Researcher: An exposed phenylalanine sits among acidic side chains on the strands of our target, a lipocalin family protein from Capnocytophaga sputigena.

The target sequence is: NNQTNNQTNNQTNNQTNNNNNNNLVGSWIIESETENGIAKVLNECEKKNTYTFTTDNKYSLVSYDKNPANNQCKENLEEGTYTITGKQIVLTEKGDRIGEADEATFSIANNKLTLTFEDFNESSSATETTIYIYKRK

The starting design, an 87-residue minibinder, is: MRRSEALRRLVSSLSGEELRERLSRAAERQKDPNVREFLKALSESGFTDAESNFPAILEFINRRFGGNRIMRKYYARQLVRALEESR

This is the structural model for those sequences.
């Protein structure tokens, strides 16, 4: 029977399978954006942009569009699901018509989330690289 | 990365004039003033033929929202929705 029910170490296997998802879970507010190696100046609305990732593989992005007529920030909400494969994260917005998904390379270090998007620009025939740094809220 | 394929299919079946007219009607139906203004400006930007509709839309979005990838994605999605609702 159970002499020391607390001493059986049933938890050794769980550490190796959850690290990427557990580290990502939480809320992250934008700190910086670089496009093609050039740092962008974030306006007061953009500085509030926030990703949230939850344990049930859902995400939200709350972003803020500046209204030029009254200089107020208009809140926009994107929600969907995410999947992780290695260092790749795939974000699938709820209601996408053709299964369009946004894909990034991500890394987490020092309470900062780095998201790197590479987009092909058909007009210039060049790949554009956008690097976001988010800090944990 | 593939969000633009839905947009490509929607606009490549229309002549330039048909697209202009659809965008103008979609703009009039929009309640969100930011989306309405975007659709109206796009409708006035000039389209010539079906083959060039999609590249022209991408160029317009890149010019208008360059440096703000999140807004480029947002407005591309709003455009797809608006065109689907105006069919």
């Amino acid at each position: 029977n159970n002499q020391t029910n607390n001493q059986t170490n049933n938890q050794t296997n769980n550490q190796t399978n959850n690290n990427n998802n557990n580290n990502l879970v939480g809320s992250w507010i934008i700190e910086s954006e670089t496009e093609n190696g050039i740092a962008k100046v974030l306006n007061e609305c953009e500085k509030k942009n926030t990703y949230t990732f939850t344990t049930d593989n859902k995400y939200s992005l709350v972003s803020y569009d500046k209204n030029p007529a009254n200089n107020q920030c208009k809140e926009n909400l994107e929600e969907g699901t995410y999947t992780i494969t290695g260092k790749q994260i795939v974000l699938t917005e709820k209601g996408d018509r053709i299964g369009e998904a946004d894909e990034a390379t991500f890394s987490i270090a020092n309470n900062k989330l780095t998201l790197t998007f590479e987009d092909f620009n058909e007009s210039s025939s060049a790949t554009e690289t956008t690097i976001y740094i988010y800090k944990r809220k | 990365m593939r969000r633009s394929e839905a947009l490509r299919r929607l606009v490549s079946s229309l002549s330039g004039e048909e697209l202009r007219e659809r965008l103008s009607r979609a703009a009039e139906r929009q309640k969100d003033p930011n989306v309405r203004e975007f659709l109206k400006a796009l409708s006035e930007s000039g389209f010539t033929d079906a083959e060039s509709n999609f590249p022209a839309i991408l160029e317009f979005i890149n010019r208008r929202f360059g440096g703000n990838r999140i807004m480029r994605k947002y407005y591309a999605r709003q455009l797809v929705r608006a065109l689907e609702e105006s069919r």

Modeller: Every structure and every effect on binding here is computed rather than measured. Each variant is built on the incumbent, the best design so far, and compared with it.

Researcher: Does N34Q with E84K compromise binding relative to the starting design?

Modeller: Yes, it is predicted to. In helix 3, the binder's Asn34 hydrogen-bonds to target Asp65. Glutamine keeps that bond but leans on target Asn67 instead of Lys74. In helix 5, binder Glu84 forms a salt bridge with target Arg97, which lysine cannot do. Some contacts elsewhere also go, and neither replacement can be blamed alone.

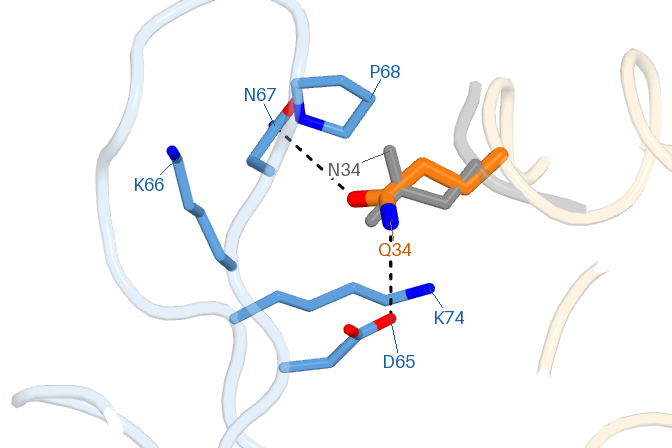
N34Q, with the old side chain gray, the new one orange, and target residues including Asp65, Asn67 and Lys74 blue. In every panel, a dashed line is a polar contact in that particular model; the text follows the consensus of the predictions, so the two can differ.

Researcher: Tell me whether R3K with N62P leaves binding better or worse.

Modeller: Worse, by prediction. Arg3, in the binder's opening loop, pairs with target Glu93 and Asp96, whereas lysine turns to Ile98 and Glu100. Binder Asn62 only grazes target Asn121, and proline makes no lasting contact. Proline may also strain helix 4, though its effect is not isolated.

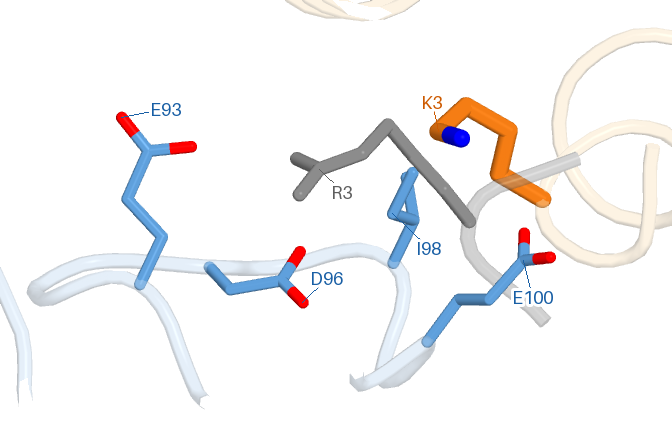
R3K with target Glu93, Asp96, Ile98 and Glu100.

Researcher: Summarise the binding consequence of R8N.

Modeller: Predicted binding is essentially unaltered, so the incumbent stays. Arg8 in binder helix 1 forms a salt bridge with target Glu122, while the shorter, neutral asparagine holds on to nothing. That bridge seems dispensable.

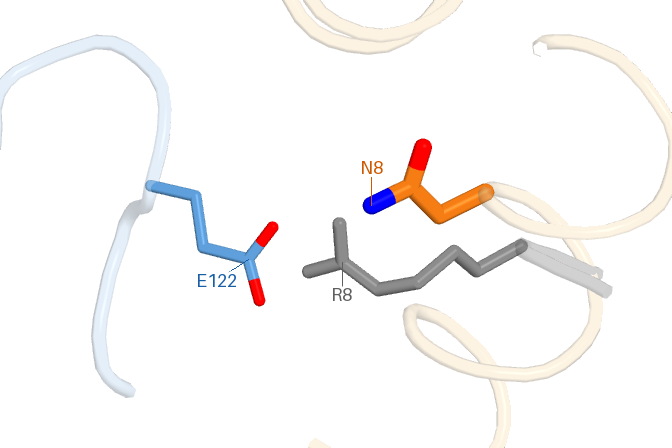
R8N with target Glu122.

Researcher: Is the D32F variant a weaker or stronger partner for the target?

Modeller: Far weaker, the prediction suggests. The binder's loop residue Asp32 pairs with target Lys74, a positive charge on a largely acidic surface. Phenylalanine loses that pairing and finds no substitute, and binder Arg3 also parts from target Asp96. The charge match probably helps secure this loop.

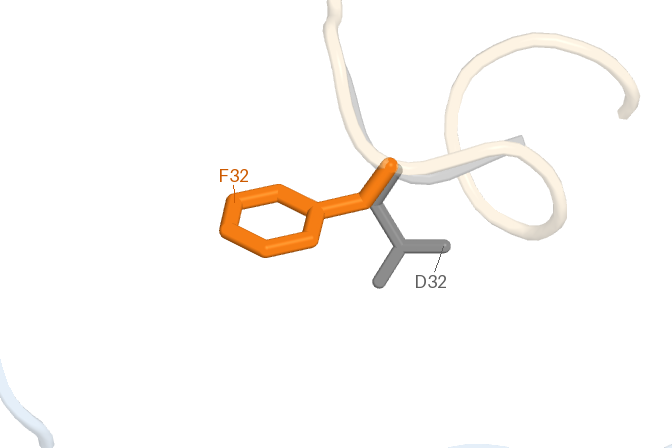
D32F, with the old binder laid onto the new pose and no target residue near enough to draw.

Researcher: Does N34E with E59R compromise binding?

Modeller: Yes, modelled binding suffers. Binder Glu34 hydrogen-bonds to target Asn67, but puts a negative charge beside Asp65, the asparagine's former partner. Binder Tyr75 loses its hold on that aspartate too. Repulsion is a plausible cause, although E59R, which removes a faint contact between helix 4 and target Ser123, may contribute.

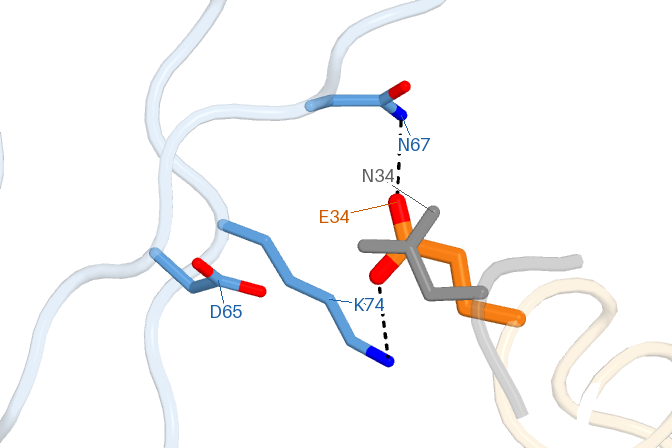
N34E with target Asp65, Asn67 and Lys74.

Researcher: Tell me whether F54L binds better or worse than the incumbent.

Modeller: Neither; computed binding looks about equal, and the replacement is not kept. Phe54 in binder helix 4 rests against target Glu122, which leucine scarcely reaches, while binder Asn68 settles against target Glu46. The aromatic ring appears unnecessary.

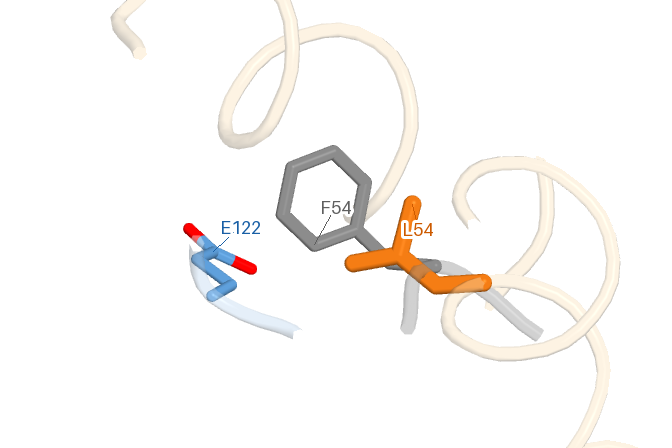
F54L with target Glu122.

Researcher: Summarise what R69E with R77F does to binding.

Modeller: Predicted binding is greatly reduced. Both positions lie in binder helix 5. Arg69 bridges to target Asp102 and Asp119 while lying against Thr130 and that exposed phenylalanine, Phe117. Binder Arg77 pairs with target Glu93 and Asp96. The variant docks differently, with its Glu69 beside the like-charged target Glu100 and its Phe77 against target Asn121. Together the replacements probably spoil the helix's charge match.

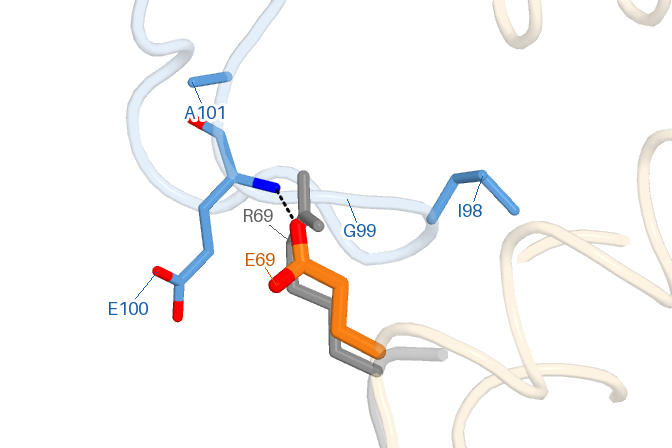
R69E, with the old binder laid onto the new pose, beside target Ile98, Gly99, Glu100 and Ala101.

Researcher: Is the R69K variant a weaker or stronger partner?

Modeller: Much weaker, it appears from the prediction. No reliable bound arrangement emerges, so the lysine's contacts cannot be described. Charge alone seems insufficient. Arginine's longer reach and broad guanidinium group may be what lets it span target Asp102 and Asp119.

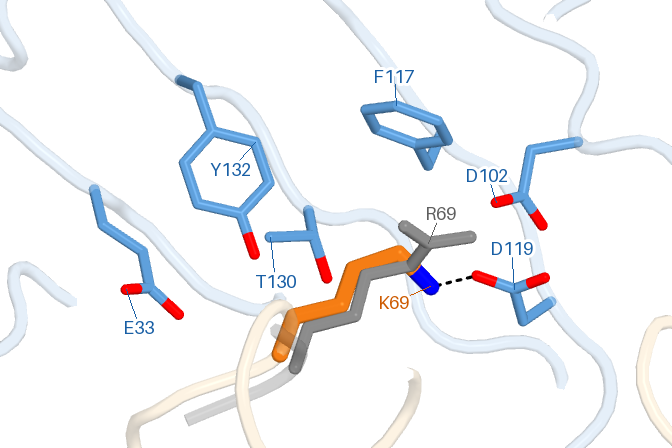
R69K with target residues including Asp102, Phe117 and Asp119.

Researcher: Does L58I with G67Y compromise binding?

Modeller: Yes, binding is expected to weaken. In binder helix 4, position 58 merely trades a glancing contact with target Glu122 for one with Ser123. In the following loop, Tyr67 lies against target Glu35 and makes a backbone hydrogen bond to Lys40, both of which glycine only skims. Binder Arg77 loses its bond to the backbone of target Lys94, but the contacts do not clearly explain the result.

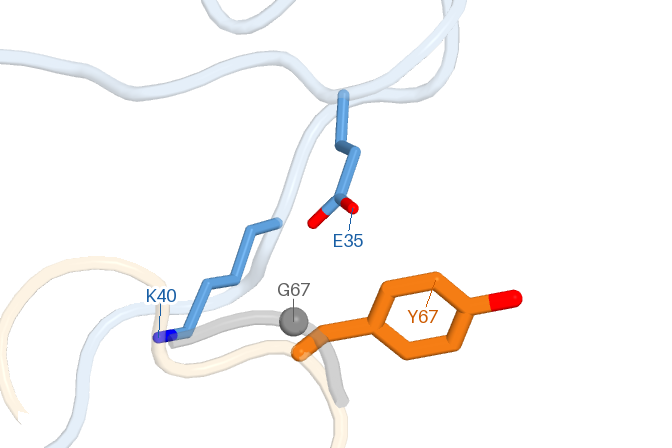
G67Y with target Glu35 and Lys40.

Researcher: Tell me whether K73R leaves binding better or worse.

Modeller: Neither; the predictions are about level, so lysine stays. Lys73 in binder helix 5 pairs with target Glu78 and Asp102. Arginine retains only Asp102, and binder Arg3 loses its bridge to target Asp96. Either positive side chain seems to serve here.

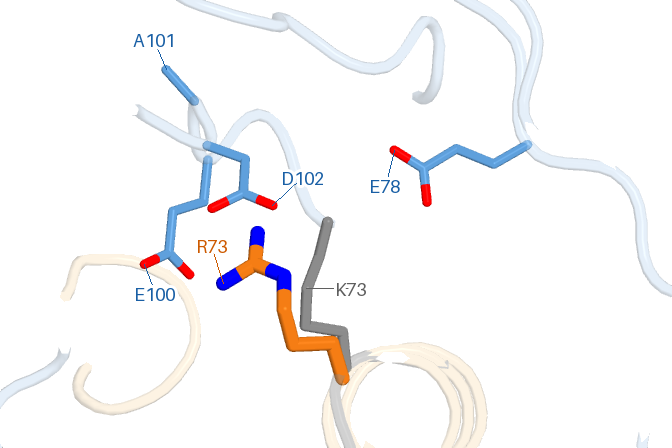
K73R with target Glu78, Glu100, Ala101 and Asp102.

Researcher: Summarise the binding consequence of E59R with Y75F.

Modeller: Sharply reduced binding is predicted. Tyr75 in binder helix 5 sits against target Asp65 and hydrogen-bonds to it. Phenylalanine, lacking the hydroxyl, makes no stable contact, and neither does Arg59. The links from binder Asp32 to target Lys74 and from binder Asn34 to target Asp65 also vanish. The hydroxyl may organise this whole patch, but Y75F is not separated from E59R.

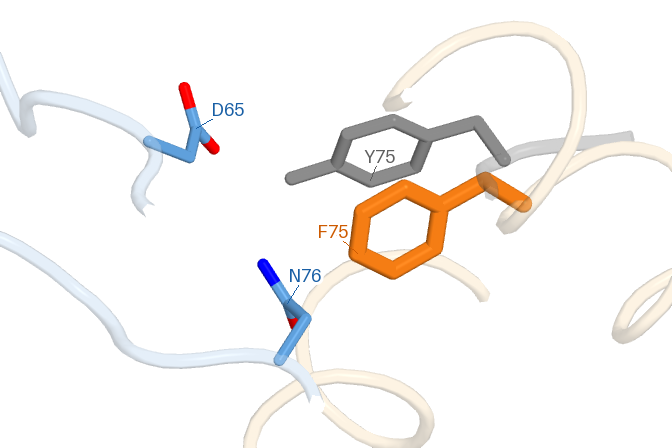
Y75F with target Asp65 and Asn76.

Researcher: Does R69E with K73R make a weaker or stronger partner?

Modeller: A far weaker one, as modelled. The binder cannot be placed with confidence, leaving no new contacts to compare with the old bridges to target Glu78, Asp102 and Asp119. Since K73R alone is tolerated, the likely cause is the acid at binder position 69, which would face those aspartates.

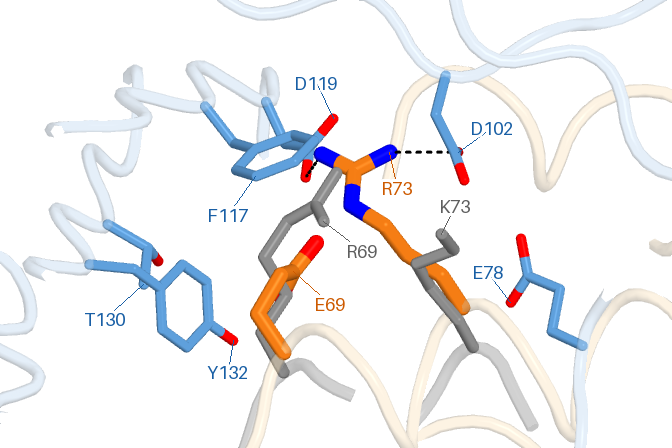
R69E and K73R with target residues including Glu78, Asp102 and Asp119.

Researcher: Does E59N with R69M compromise binding?

Modeller: Yes, severely, according to the prediction, and again the docking is too uncertain to read. Methionine could in principle lie against target Phe117, but cannot replace arginine's salt bridges. Binder Glu59 hardly meets the target, so R69M is the likelier cause. The starting design remains the incumbent.

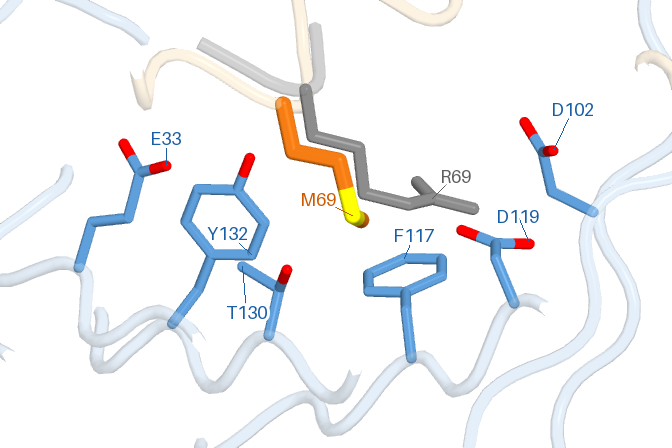
R69M with target residues including Asp102, Phe117 and Asp119.

Researcher: Tell me whether R77K leaves binding better or worse.

Modeller: Better, by prediction, and this variant becomes the incumbent. Binder Lys77 keeps arginine's close contact and salt bridge with target Glu93, but gives up Asp96 and the Lys94 backbone. Elsewhere, binder Ser4 gains a hydrogen bond to target Glu122, and binder Lys73 loses its bridge to target Glu78. Lysine may fit more comfortably, but the contacts alone do not explain the gain.

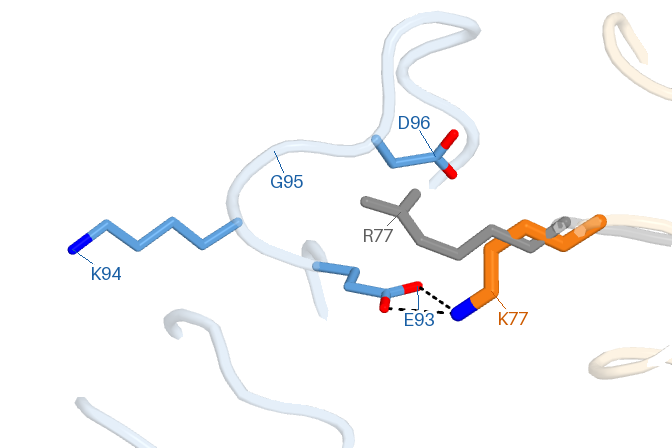
R77K with target Glu93, Lys94, Gly95 and Asp96.

Researcher: Summarise the effect of adding R3Y and Y74F.

Modeller: Predicted binding is enhanced, and both are carried forward with R77K. The incumbent's Arg3 pairs with target Asp96 and Glu100. Tyrosine instead lies across Ile98 and Glu100, with a backbone hydrogen bond to the latter. Binder Met1 and Arg2 gain hydrogen bonds to the target backbone at Phe120 and Glu100 respectively, while binder Arg8 releases target Glu122. In helix 5, Phe74 rests on target Asn76 just as tyrosine does. A better-seated opening loop may be the reason, though neither replacement is isolated.

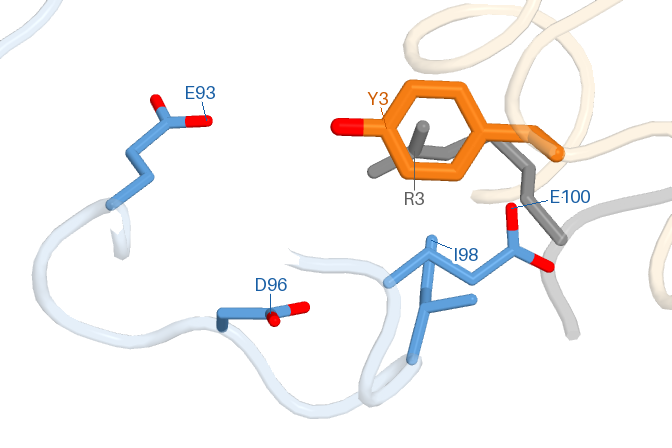
R3Y with target Glu93, Asp96, Ile98 and Glu100.

Researcher: Is the variant with L58F and R69K a weaker or stronger partner?

Modeller: Far weaker, the computation suggests. Binder position 58 shifts from target Glu122 to Asn121 and Ser123, and the opening loop's contacts rearrange. Binder Lys69 still lies against target Phe117, Thr130 and Tyr132 and pairs with Asp119, but misses Asp102. That fits the idea that lysine cannot span both aspartates, although L58F may add to the loss.

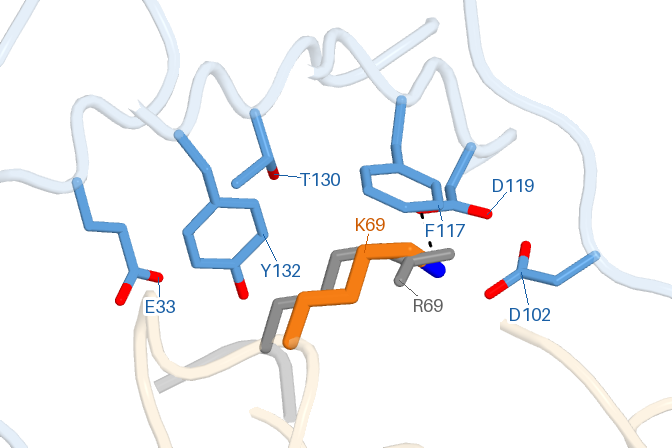
R69K with target residues including Asp102, Phe117, Asp119 and Tyr132.

Researcher: Does E5W compromise binding relative to the incumbent?

Modeller: No, it roughly matches it in the prediction, and is not kept. In binder helix 1, glutamate and tryptophan alike only brush target Glu100, so this side chain probably contributes little.

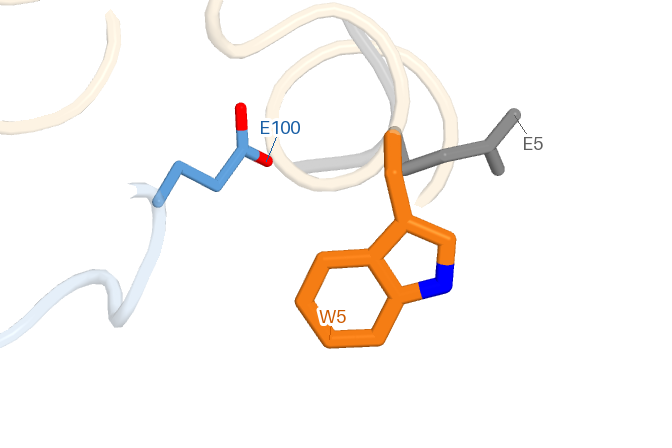
E5W with target Glu100.

Researcher: Which design comes out best overall?

Modeller: The one carrying R3Y, Y74F and R77K. It is predicted to bind better than the start, with a confidently modelled interface.

Its sequence is: MRYSEALRRLVSSLSGEELRERLSRAAERQKDPNVREFLKALSESGFTDAESNFPAILEFINRRFGGNRIMRKFYAKQLVRALEESR

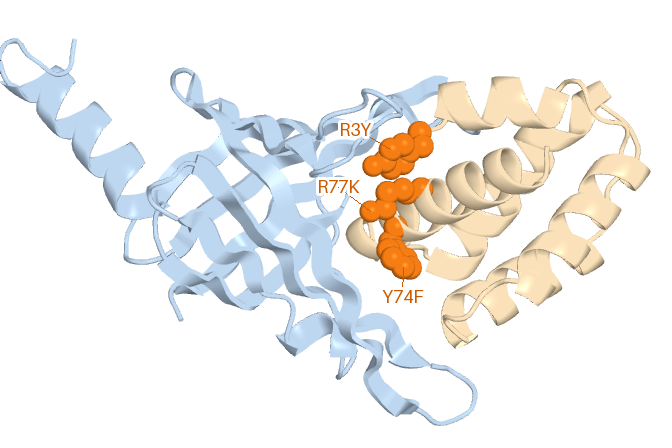
The final complex, with the target pale blue, the binder pale orange, and the side chains changed by R3Y, Y74F and R77K as orange spheres.

Researcher: What does this target want from a binder?

Modeller: The predictions favor a positively charged helix laid over the target's acidic strands. Above all, they favor arginine at binder position 69, joining target Asp102 and Asp119 beside Phe117. Binder position 73 accepts lysine or arginine, while 77 does better with lysine facing target Glu93. Binder Ile70 against target Leu61 and Tyr132, and binder Arg72 paired with target Glu35, also line the interface, though no variant tests them.

Around target Asp65 and Lys74, the predictions favor the binder's polar set of Tyr75, Asn34 and Asp32. They also favor the binder's Tyr3 and Phe74 together, and leave some latitude at its positions 5, 8 and 54.

They argue against replacing binder Arg69, even with lysine, or trading Asp32 for a hydrophobic ring. Less certainly, because those replacements come paired with others, they disfavor an acid at binder position 34 and the loss of the Tyr75 hydroxyl.